The site on the SUI1 domain-containing protein, a eukaryotic target, posed a problem of mixed chemistry. Its strands, loops and helices presented basic, acidic, amide and small nonpolar groups, and a nanobody had to cover the nonpolar surface without stranding the charges. Every structure and effect described here came from computational prediction, and binding was never measured.

The target sequence was: MLLRFICLCALIDAFADAKDDSSIGGGKVHVRVQQRNGRKCLTTVQGLADDLDVKRILKAFKKNFSCNGAIVKDDELGEIIQLSGDQRTNIREFLLDQEICMDAQVVLHGF

The starting nanobody sequence was: EVQLVESGGGLVQAGGSLRLSCVASGITDDDDYMAWYRQPPGNERDWVATIWDDEPLYADSVKGRFTVSRDNAKNTLYLQMNSLEPEDTATYYCWDLEYDIWGQGTLVTVSS

A model of the two together, with the target as the first chain:
């Protein structure tokens, strides 16, 4: 049930191949890496769906990627996850494997 | 061993100001991401402000009232709190991303 934007294609299967993901799932998930001081990187994730438990997702990221992280909050952008290191590939794979979003929704930025 | 020690908390009237300090010891490399959190009585710990490579970021509830800064020569993170409100009453914690460690906290009580 928490993966509704991935599982909604059953209702419009005959027309789903003519439509893009933006018509069903809404906005994009932006995964951005920025270089910290020295060789360190910070990866941010913004745009996760409002019905997701961001604290649980952060906990899973920290465990699965062996990294540290925090959640910051913005009135317009919502909750933003920040992780130590360049976690772009790990995040993309996690989001797709857990069916949290479609590949077309994930936008990688950085360097 | 890495330690964070907060200080500067106390009792203050609404509209007043306090400056919190967080002294970091045992950190030997670049420490470019630190943050302040607060835990109001009976509630969860909430994010207040972050400083990343001298660039500050603030929770909306404290923008314009709080200023985070850092003195790298003293390995000290500061939180200048102005125009304090009773809702700012909390234990304030310093946090370091690289080591994922917290200080013991310093209590701020804002009376009406």
């Amino acid at each position: 049930m928490l993966l509704r934007f991935i599982c909604l294609c059953a209702l419009i299967d005959a027309f789903a191949d003519a439509k893009d993901d933006s018509s069903i799932g809404g906005g994009k998930v932006h995964v951005r890496v920025q270089q910290r001081n020295g060789r360190k990187c910070l990866t941010t994730v913004q745009g996760l769906a409002d019905d997701l438990d961001v604290k649980r997702i952060l906990k899973a990221f920290k465990k699965n990627f062996s990294c540290n992280g925090a959640i910051v909050k913005d009135d317009e952008l919502g909750e933003i996850i920040q992780l130590s290191g360049d976690q772009r590939t790990n995040i993309r794979e996690f989001l797709l494997d857990q069916e949290i979003c479609m590949d077309a929704q994930v936008v990688l930025h950085g360097f | 061993e890495v330690q964070l020690v907060e200080s500067g908390g106390g009792l203050v009237q609404a509209g007043g100001s306090l400056r919190l300090s967080c002294v970091a010891s045992g950190i030997t490399d670049d420490d470019d991401y630190m943050a302040w959190y607060r835990q109001p009585p009976g509630n969860e710990r909430d994010w207040v402000a972050t400083i990343w490579d001298d660039e500050p970021l603030y929770a909306d509830s404290v923008k314009g009232r709080f200023t985070v800064s850092r003195d790298n020569a003293k390995n000290t993170l500061y939180l200048q709190m102005n125009s304090l409100e009773p809702e700012d009453t909390a234990t304030y914690y310093c946090w370091d991303l690289e080591y994922d460690i917290w200080g013991q906290g310093t209590l701020v009580t804002v009376s009406s």

Residues were numbered sequentially along each chain, not by an antibody scheme. All mutations were in the nanobody, and each candidate was built from and compared with the working design, the best so far.

The first candidate, L57Y, replaced a CDR2 leucine that lay against the target's Val72. It was predicted to weaken binding greatly, and no reliable complex emerged. The larger, more rigid ring may have fitted poorly there.

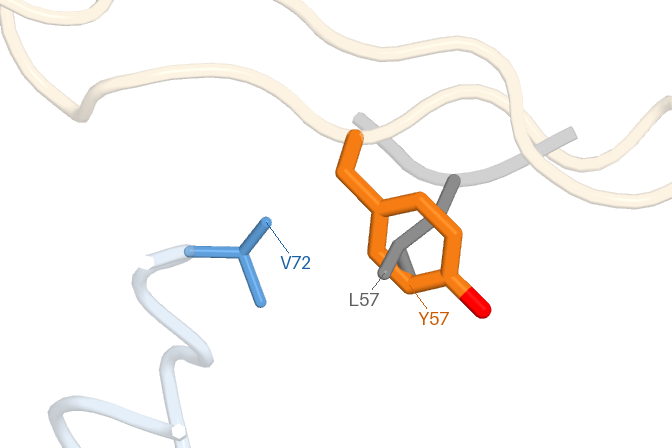
L57Y is shown near the target's Val72, with the old side chain gray, the new one orange and target residues blue. Only one of the repeated predictions is pictured each time, with dashes for its possible hydrogen bonds; some don't hold up in repeat predictions, and the text doesn't count them.

The next combined D31S, E55T and E98D. Asp31 in CDR1 had grazed the target's Lys40, Glu55 in CDR2 had no stable partner, and Glu98 in CDR3 made a backbone hydrogen bond to the target's Asn68. The combination was predicted to strengthen binding and became the working design. Ser31 and Thr55 made no lasting contact, whereas Asp98 kept the hydrogen bond and added salt bridges to the target's Arg36 and Lys40, although the nanobody's Asp29 lost its bridge to Lys40. The shorter acid plausibly sat better between these basic groups, but its contribution was not isolated.

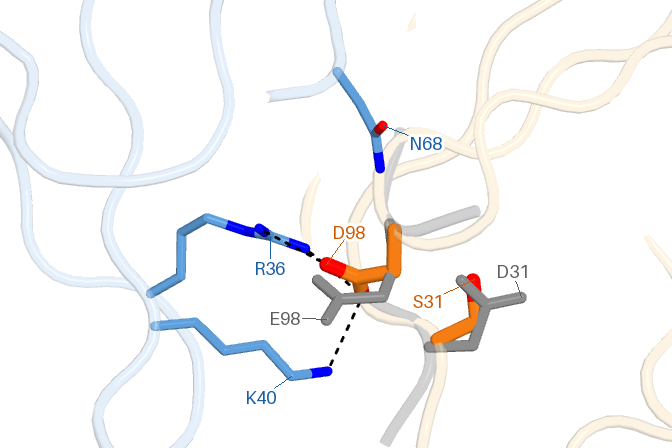
E98D and D31S appear with the target's Arg36, Lys40 and Asn68, the old binder overlaid on the new pose.

D54T altered a CDR2 aspartate with no persistent target contact. Predicted binding was essentially unchanged, and the mutation was set aside. Thr54 also found no partner, although the nanobody's Trp52 gained contact with the target's Cys7.

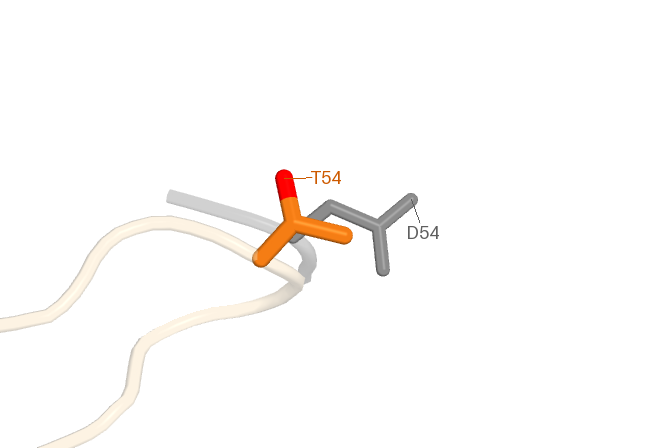
D54T is shown with no target residue near enough to draw.

L97A shortened a CDR3 leucine that rested on the target's Arg36, Asn68 and Ser84 and formed a backbone hydrogen bond to Asn68. A large weakening of binding was predicted, with no dependable pose. Since alanine retains the backbone groups, lost side-chain packing was the likelier cause.

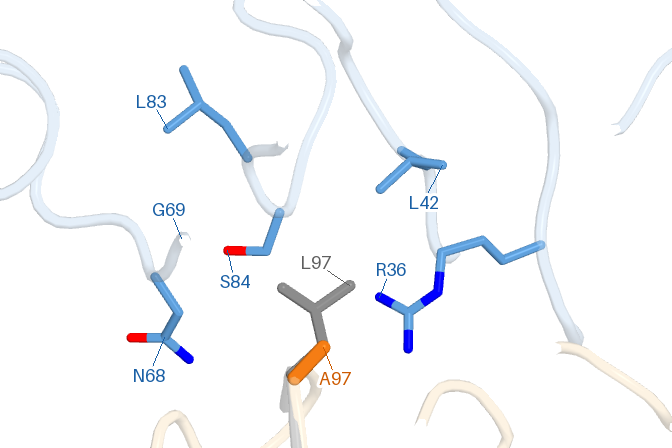
L97A is overlaid on the earlier pose near the target's Arg36, Asn68, Gly69 and Ser84.

L57Q was paired with D98E. Leu57 now lay against the target's Leu11 and Phe15, while Asp98 bridged its Arg36 and Lys40. The pair was predicted to weaken binding. Gln57 only brushed the target's Gln82, and Glu98 held Arg36 and Asn68 but not Lys40. Either the lost nonpolar contact or the lost salt bridge could have been responsible.

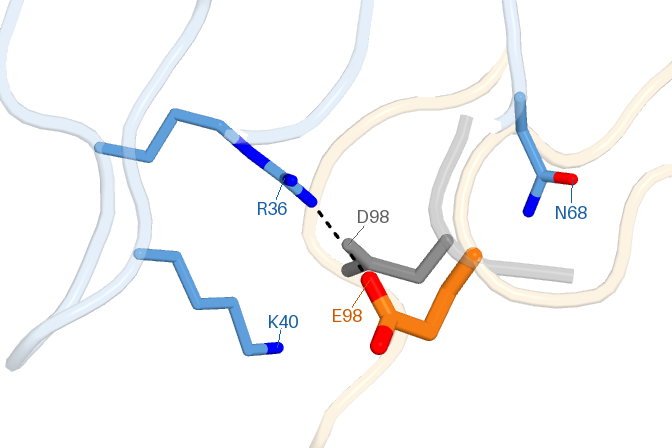
D98E is shown with the target's Arg36, Lys40 and Asn68.

L57F and D98G changed the same leucine and bridging aspartate. They were predicted to weaken binding sharply, leaving no trustworthy arrangement. Glycine removed the charge and probably loosened CDR3, though the aromatic ring at 57 may also have been at fault.

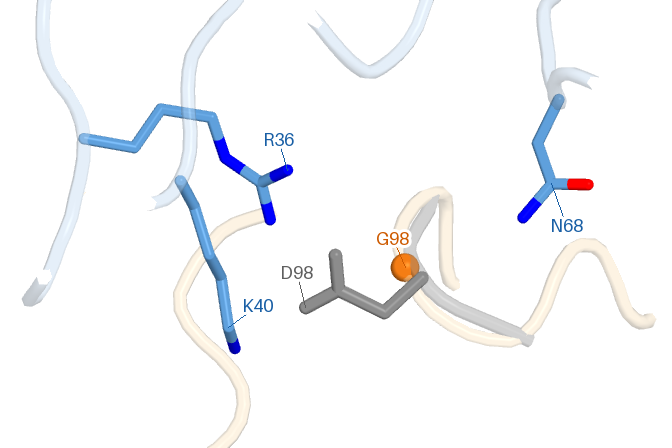
D98G is superimposed on the earlier pose beside the target's Arg36, Lys40 and Asn68.

L57T and L97D replaced the leucines facing the target's Leu11 and Phe15 and its Arg36, Asn68 and Ser84, respectively. Binding was predicted to weaken severely, and the complex could not be placed reliably. Even with an arginine nearby, a carboxylate may have been a poor substitute for leucine's bulk, but Thr57 confounded that reading.

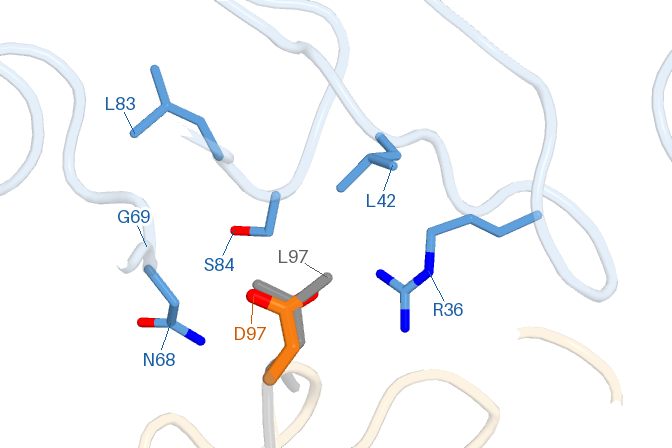
L97D is laid over the earlier pose near the target's Arg36, Asn68 and Ser84.

D30Q and D100L removed an acid from each of CDR1 and CDR3. Asp30 had made a backbone hydrogen bond to the target's Lys40, and Asp100 had paired with its Lys62 and touched Asn68. This candidate was predicted to weaken binding greatly and gave no credible pose, perhaps because less negative charge faced the lysines.

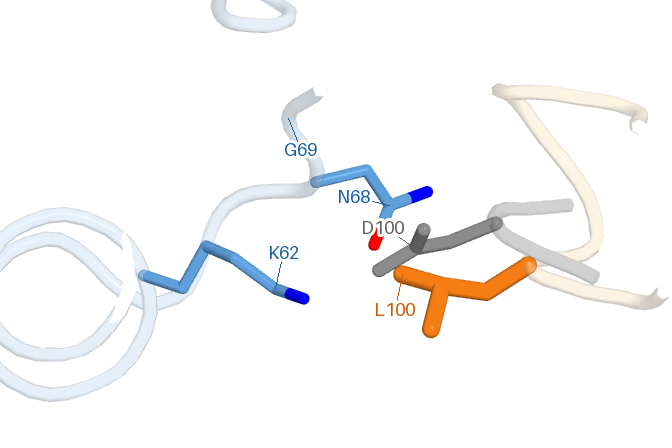
D100L appears with the target's Lys62, Asn68 and Gly69.

Another candidate carried D32V, Y99N and D100N. Asp32 in CDR1 had lain against the target's Arg36 and Asn37, forming a salt bridge to the former and a hydrogen bond to the latter's backbone. Tyr99 had skimmed the target's Asn68, and Asp100 had bridged its Lys62. Predicted binding weakened markedly, without a settled pose. Neither valine nor asparagine can form a salt bridge, which offered a likely explanation.

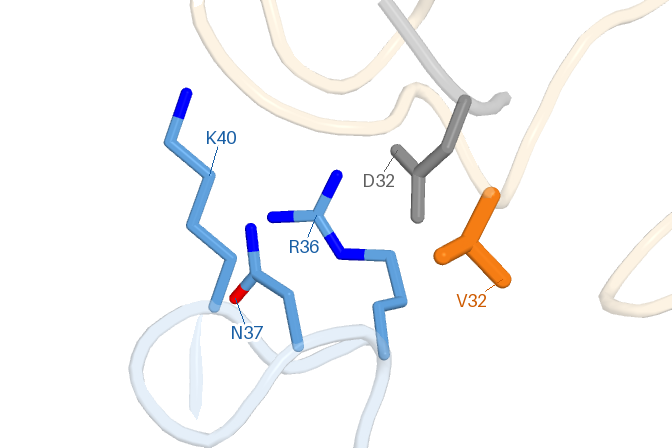
D32V is shown with the target's Arg36, Asn37 and Lys40.

Y33Q accompanied L57M. Tyr33 in CDR1 had covered the target's Leu42 and Gln82 and hydrogen-bonded to Gln82, while Leu57 met its Leu11 and Phe15. Together they were predicted to weaken binding substantially, and the pose became uncertain. Glutamine can hydrogen-bond but lacks a flat packing face, and flexible methionine may have added to the cost.

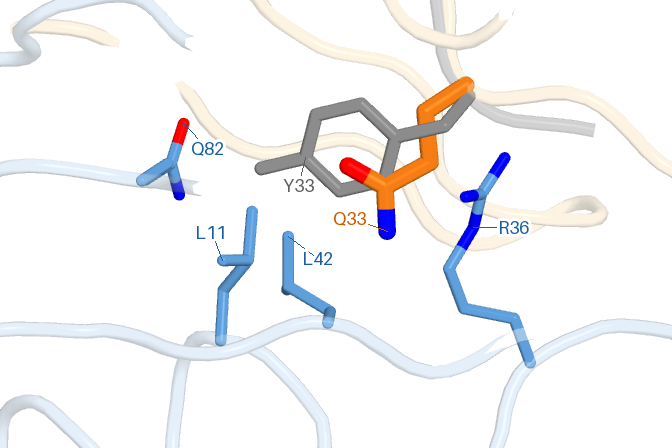
Y33Q is overlaid on the earlier pose with the target's Leu11, Arg36, Leu42 and Gln82.

D30E lengthened the acid that made a backbone hydrogen bond to the target's Lys40. It left predicted binding about the same and was not retained. Glu30 preserved both bond and charge, suggesting that length mattered little here.

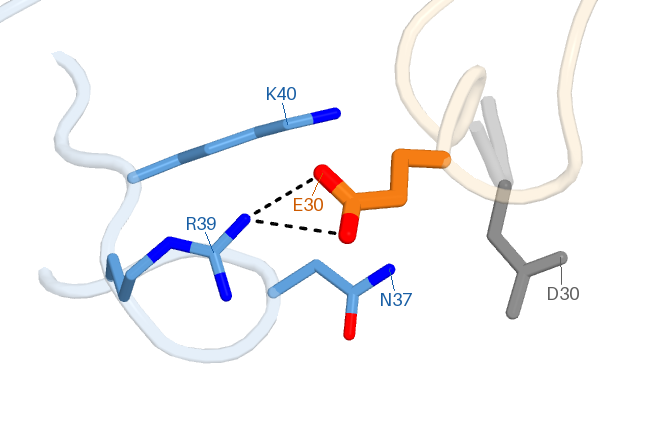
D30E appears with the target's Asn37, Arg39 and Lys40.

D32Y, Y33I and W95L came together. Asp32 had engaged the target's Arg36 and Asn37, Tyr33 its Leu42 and Gln82, and Trp95 in CDR3 its Gly69 and Ala70. The set was predicted to weaken binding heavily, with no convincing complex. Glycine and alanine leave a flat surface suited to an indole ring, but the loss of that ring could not be separated from the CDR1 changes.

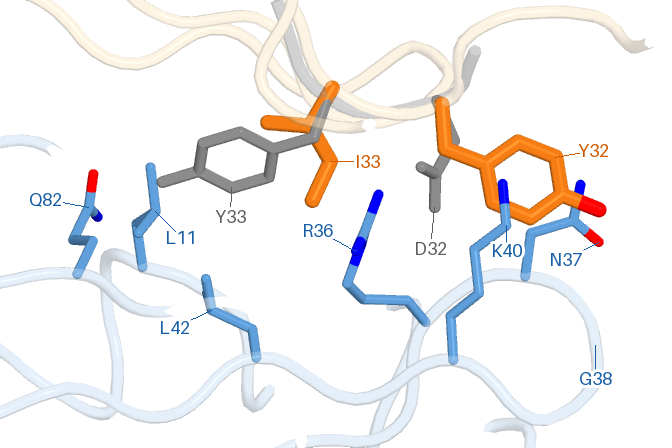
D32Y and Y33I are superimposed on the earlier pose near the target's Arg36, Asn37, Leu42 and Gln82.

Y33Q, L57Y and L97Y altered the residues resting, respectively, on the target's Leu42 and Gln82, its Leu11 and Phe15, and its Arg36, Asn68 and Ser84. Much weaker binding was predicted, and no reliable pose formed. L57Y had already been costly alone in the starting design, so this said little about tyrosine at 97.

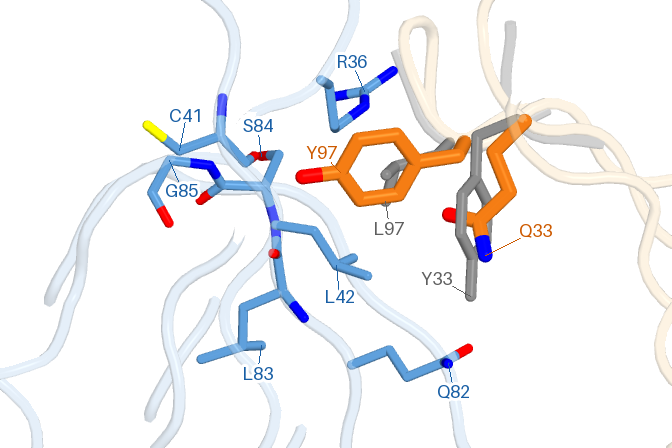
L97Y and Y33Q are laid over the earlier pose near the target's Arg36, Leu42, Gln82 and Ser84.

T50W enlarged a CDR2 threonine that only lightly met the target's Val72. It was predicted to weaken binding drastically, and the placement became unreliable. That light contact probably did not mean there was room for an indole.

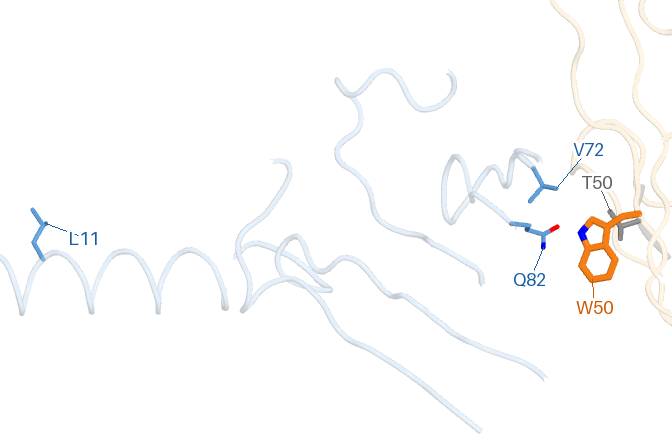
T50W is shown with the target's Leu11, Val72 and Gln82.

L97S put a small polar residue in place of the leucine on the target's Arg36, Asn68 and Ser84. Binding was predicted to weaken greatly, with no secure pose. As with alanine, the side chain was probably too small to fill the space.

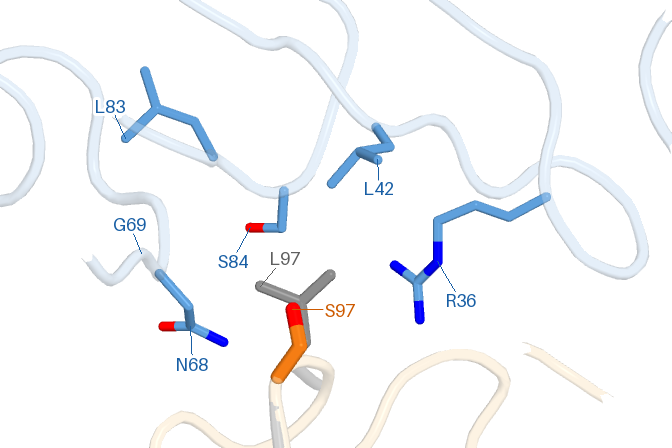
L97S is overlaid on the earlier pose beside the target's Arg36, Asn68, Gly69 and Ser84.

S31D and D54T changed positions that had no stable target contact. The pair was predicted to strengthen binding and became the working design. The restored Asp31 just reached the target's Lys40, Thr54 remained unengaged, and the nanobody's Asp30 now formed a salt bridge with Lys40. Because D54T alone had been neutral, added negative charge near that lysine was a plausible cause, although the two mutations may have acted jointly.

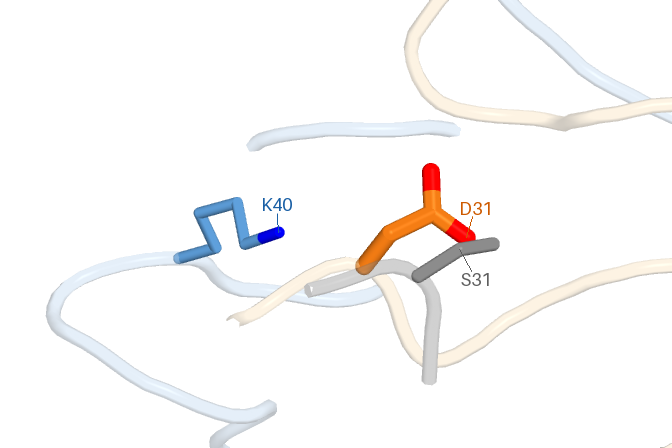
S31D appears with the target's Lys40.

D30L and W95H replaced that lysine-paired aspartate and the tryptophan over the target's Gly69 and Ala70. They were predicted to weaken binding steeply, and no dependable complex resulted. The lost charge, the smaller and more polar ring, or both could have accounted for this.

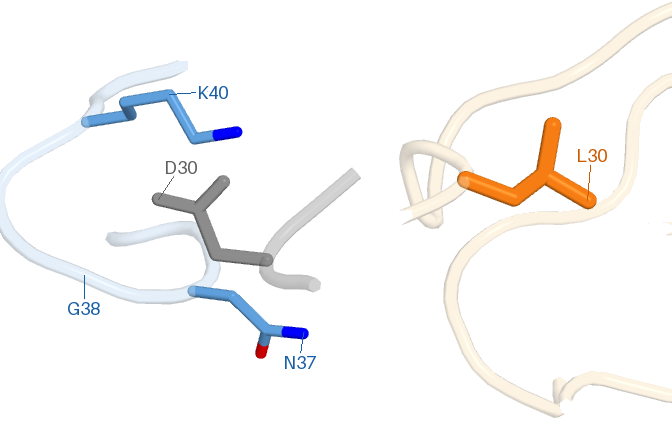
D30L is superimposed on the earlier pose with the target's Asn37, Gly38 and Lys40.

D30V, D32Y and Y33K rewrote the CDR1 residues that engaged the target's Lys40, its Arg36 and Asn37, and its Leu42 and Gln82, respectively. A severe weakening of binding was predicted, and the pose was unresolved. Removing acids while adding a lysine probably made the loop a poor match for this basic patch.

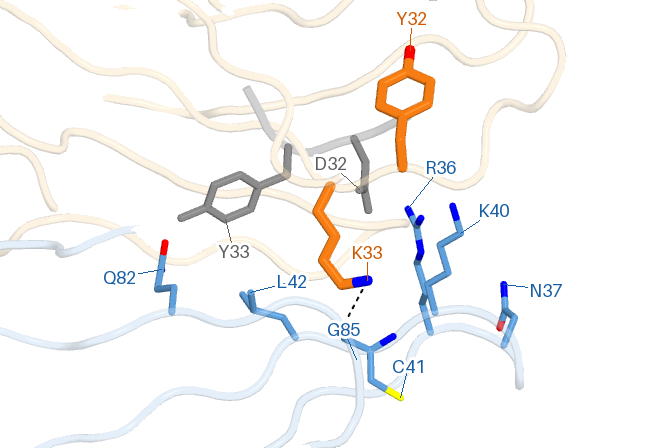
Y33K and D32Y are shown near the target's Arg36, Asn37, Lys40, Leu42 and Gln82.

W52I shrank a CDR2 tryptophan that lay against the target's Cys7, Gln34, Arg36 and Leu42. It was predicted to strengthen binding and was carried forward. Ile52 merely grazed the target's Leu42 and Gln82, but the nanobody's Asp32 gained packing on Arg36 and a salt bridge to Lys40, and its Leu97 settled onto the target's Gly69. Removing the bulky ring may have let the other loops seat more closely.

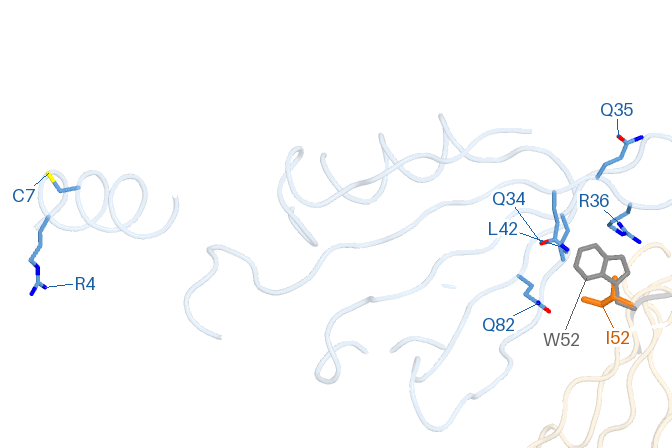
W52I appears with target residues including Cys7, Gln34, Arg36, Leu42 and Gln82.

This candidate was the best overall. It differed from the start by W52I, D54T, E55T and E98D, and was predicted to bind far more strongly, with a confidently modelled interface.

Its sequence was: EVQLVESGGGLVQAGGSLRLSCVASGITDDDDYMAWYRQPPGNERDWVATIIDTTPLYADSVKGRFTVSRDNAKNTLYLQMNSLEPEDTATYYCWDLDYDIWGQGTLVTVSS

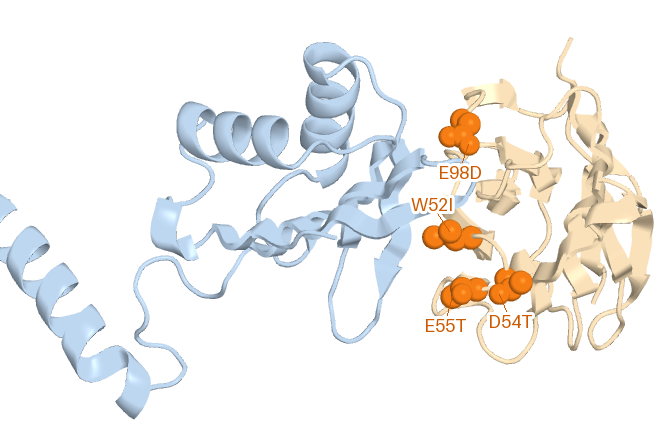
The final complex is shown with the target pale blue, the nanobody pale orange and side chains differing from the start as orange spheres.

The predictions favored a nanobody with acids at 30, 32 and 98 around the target's Arg36 and Lys40, alongside Tyr33 on the target's Leu42 and Gln82, Trp95 on its Gly69 and Ala70, and Leu97 on its Asn68, Gly69 and Ser84. Evidence for leucine at 97 came from single mutations, whereas support for the acids and rings rested on contacts and combined changes. Isoleucine was preferred to tryptophan at 52, and no candidate replacing Leu57 or Asp100 fared well, although Leu57 had no steady contact in the final model. In the framework, Glu44 paired with the target's Lys55 and Trp47 covered its Val72 and Lys73, while Asp60 sat near the like-charged target Asp75; none of these was varied. The predictions argued against large aromatics at 50, 52 and 57, small residues at 97, and stripping negative charge from the loops facing the basic patch.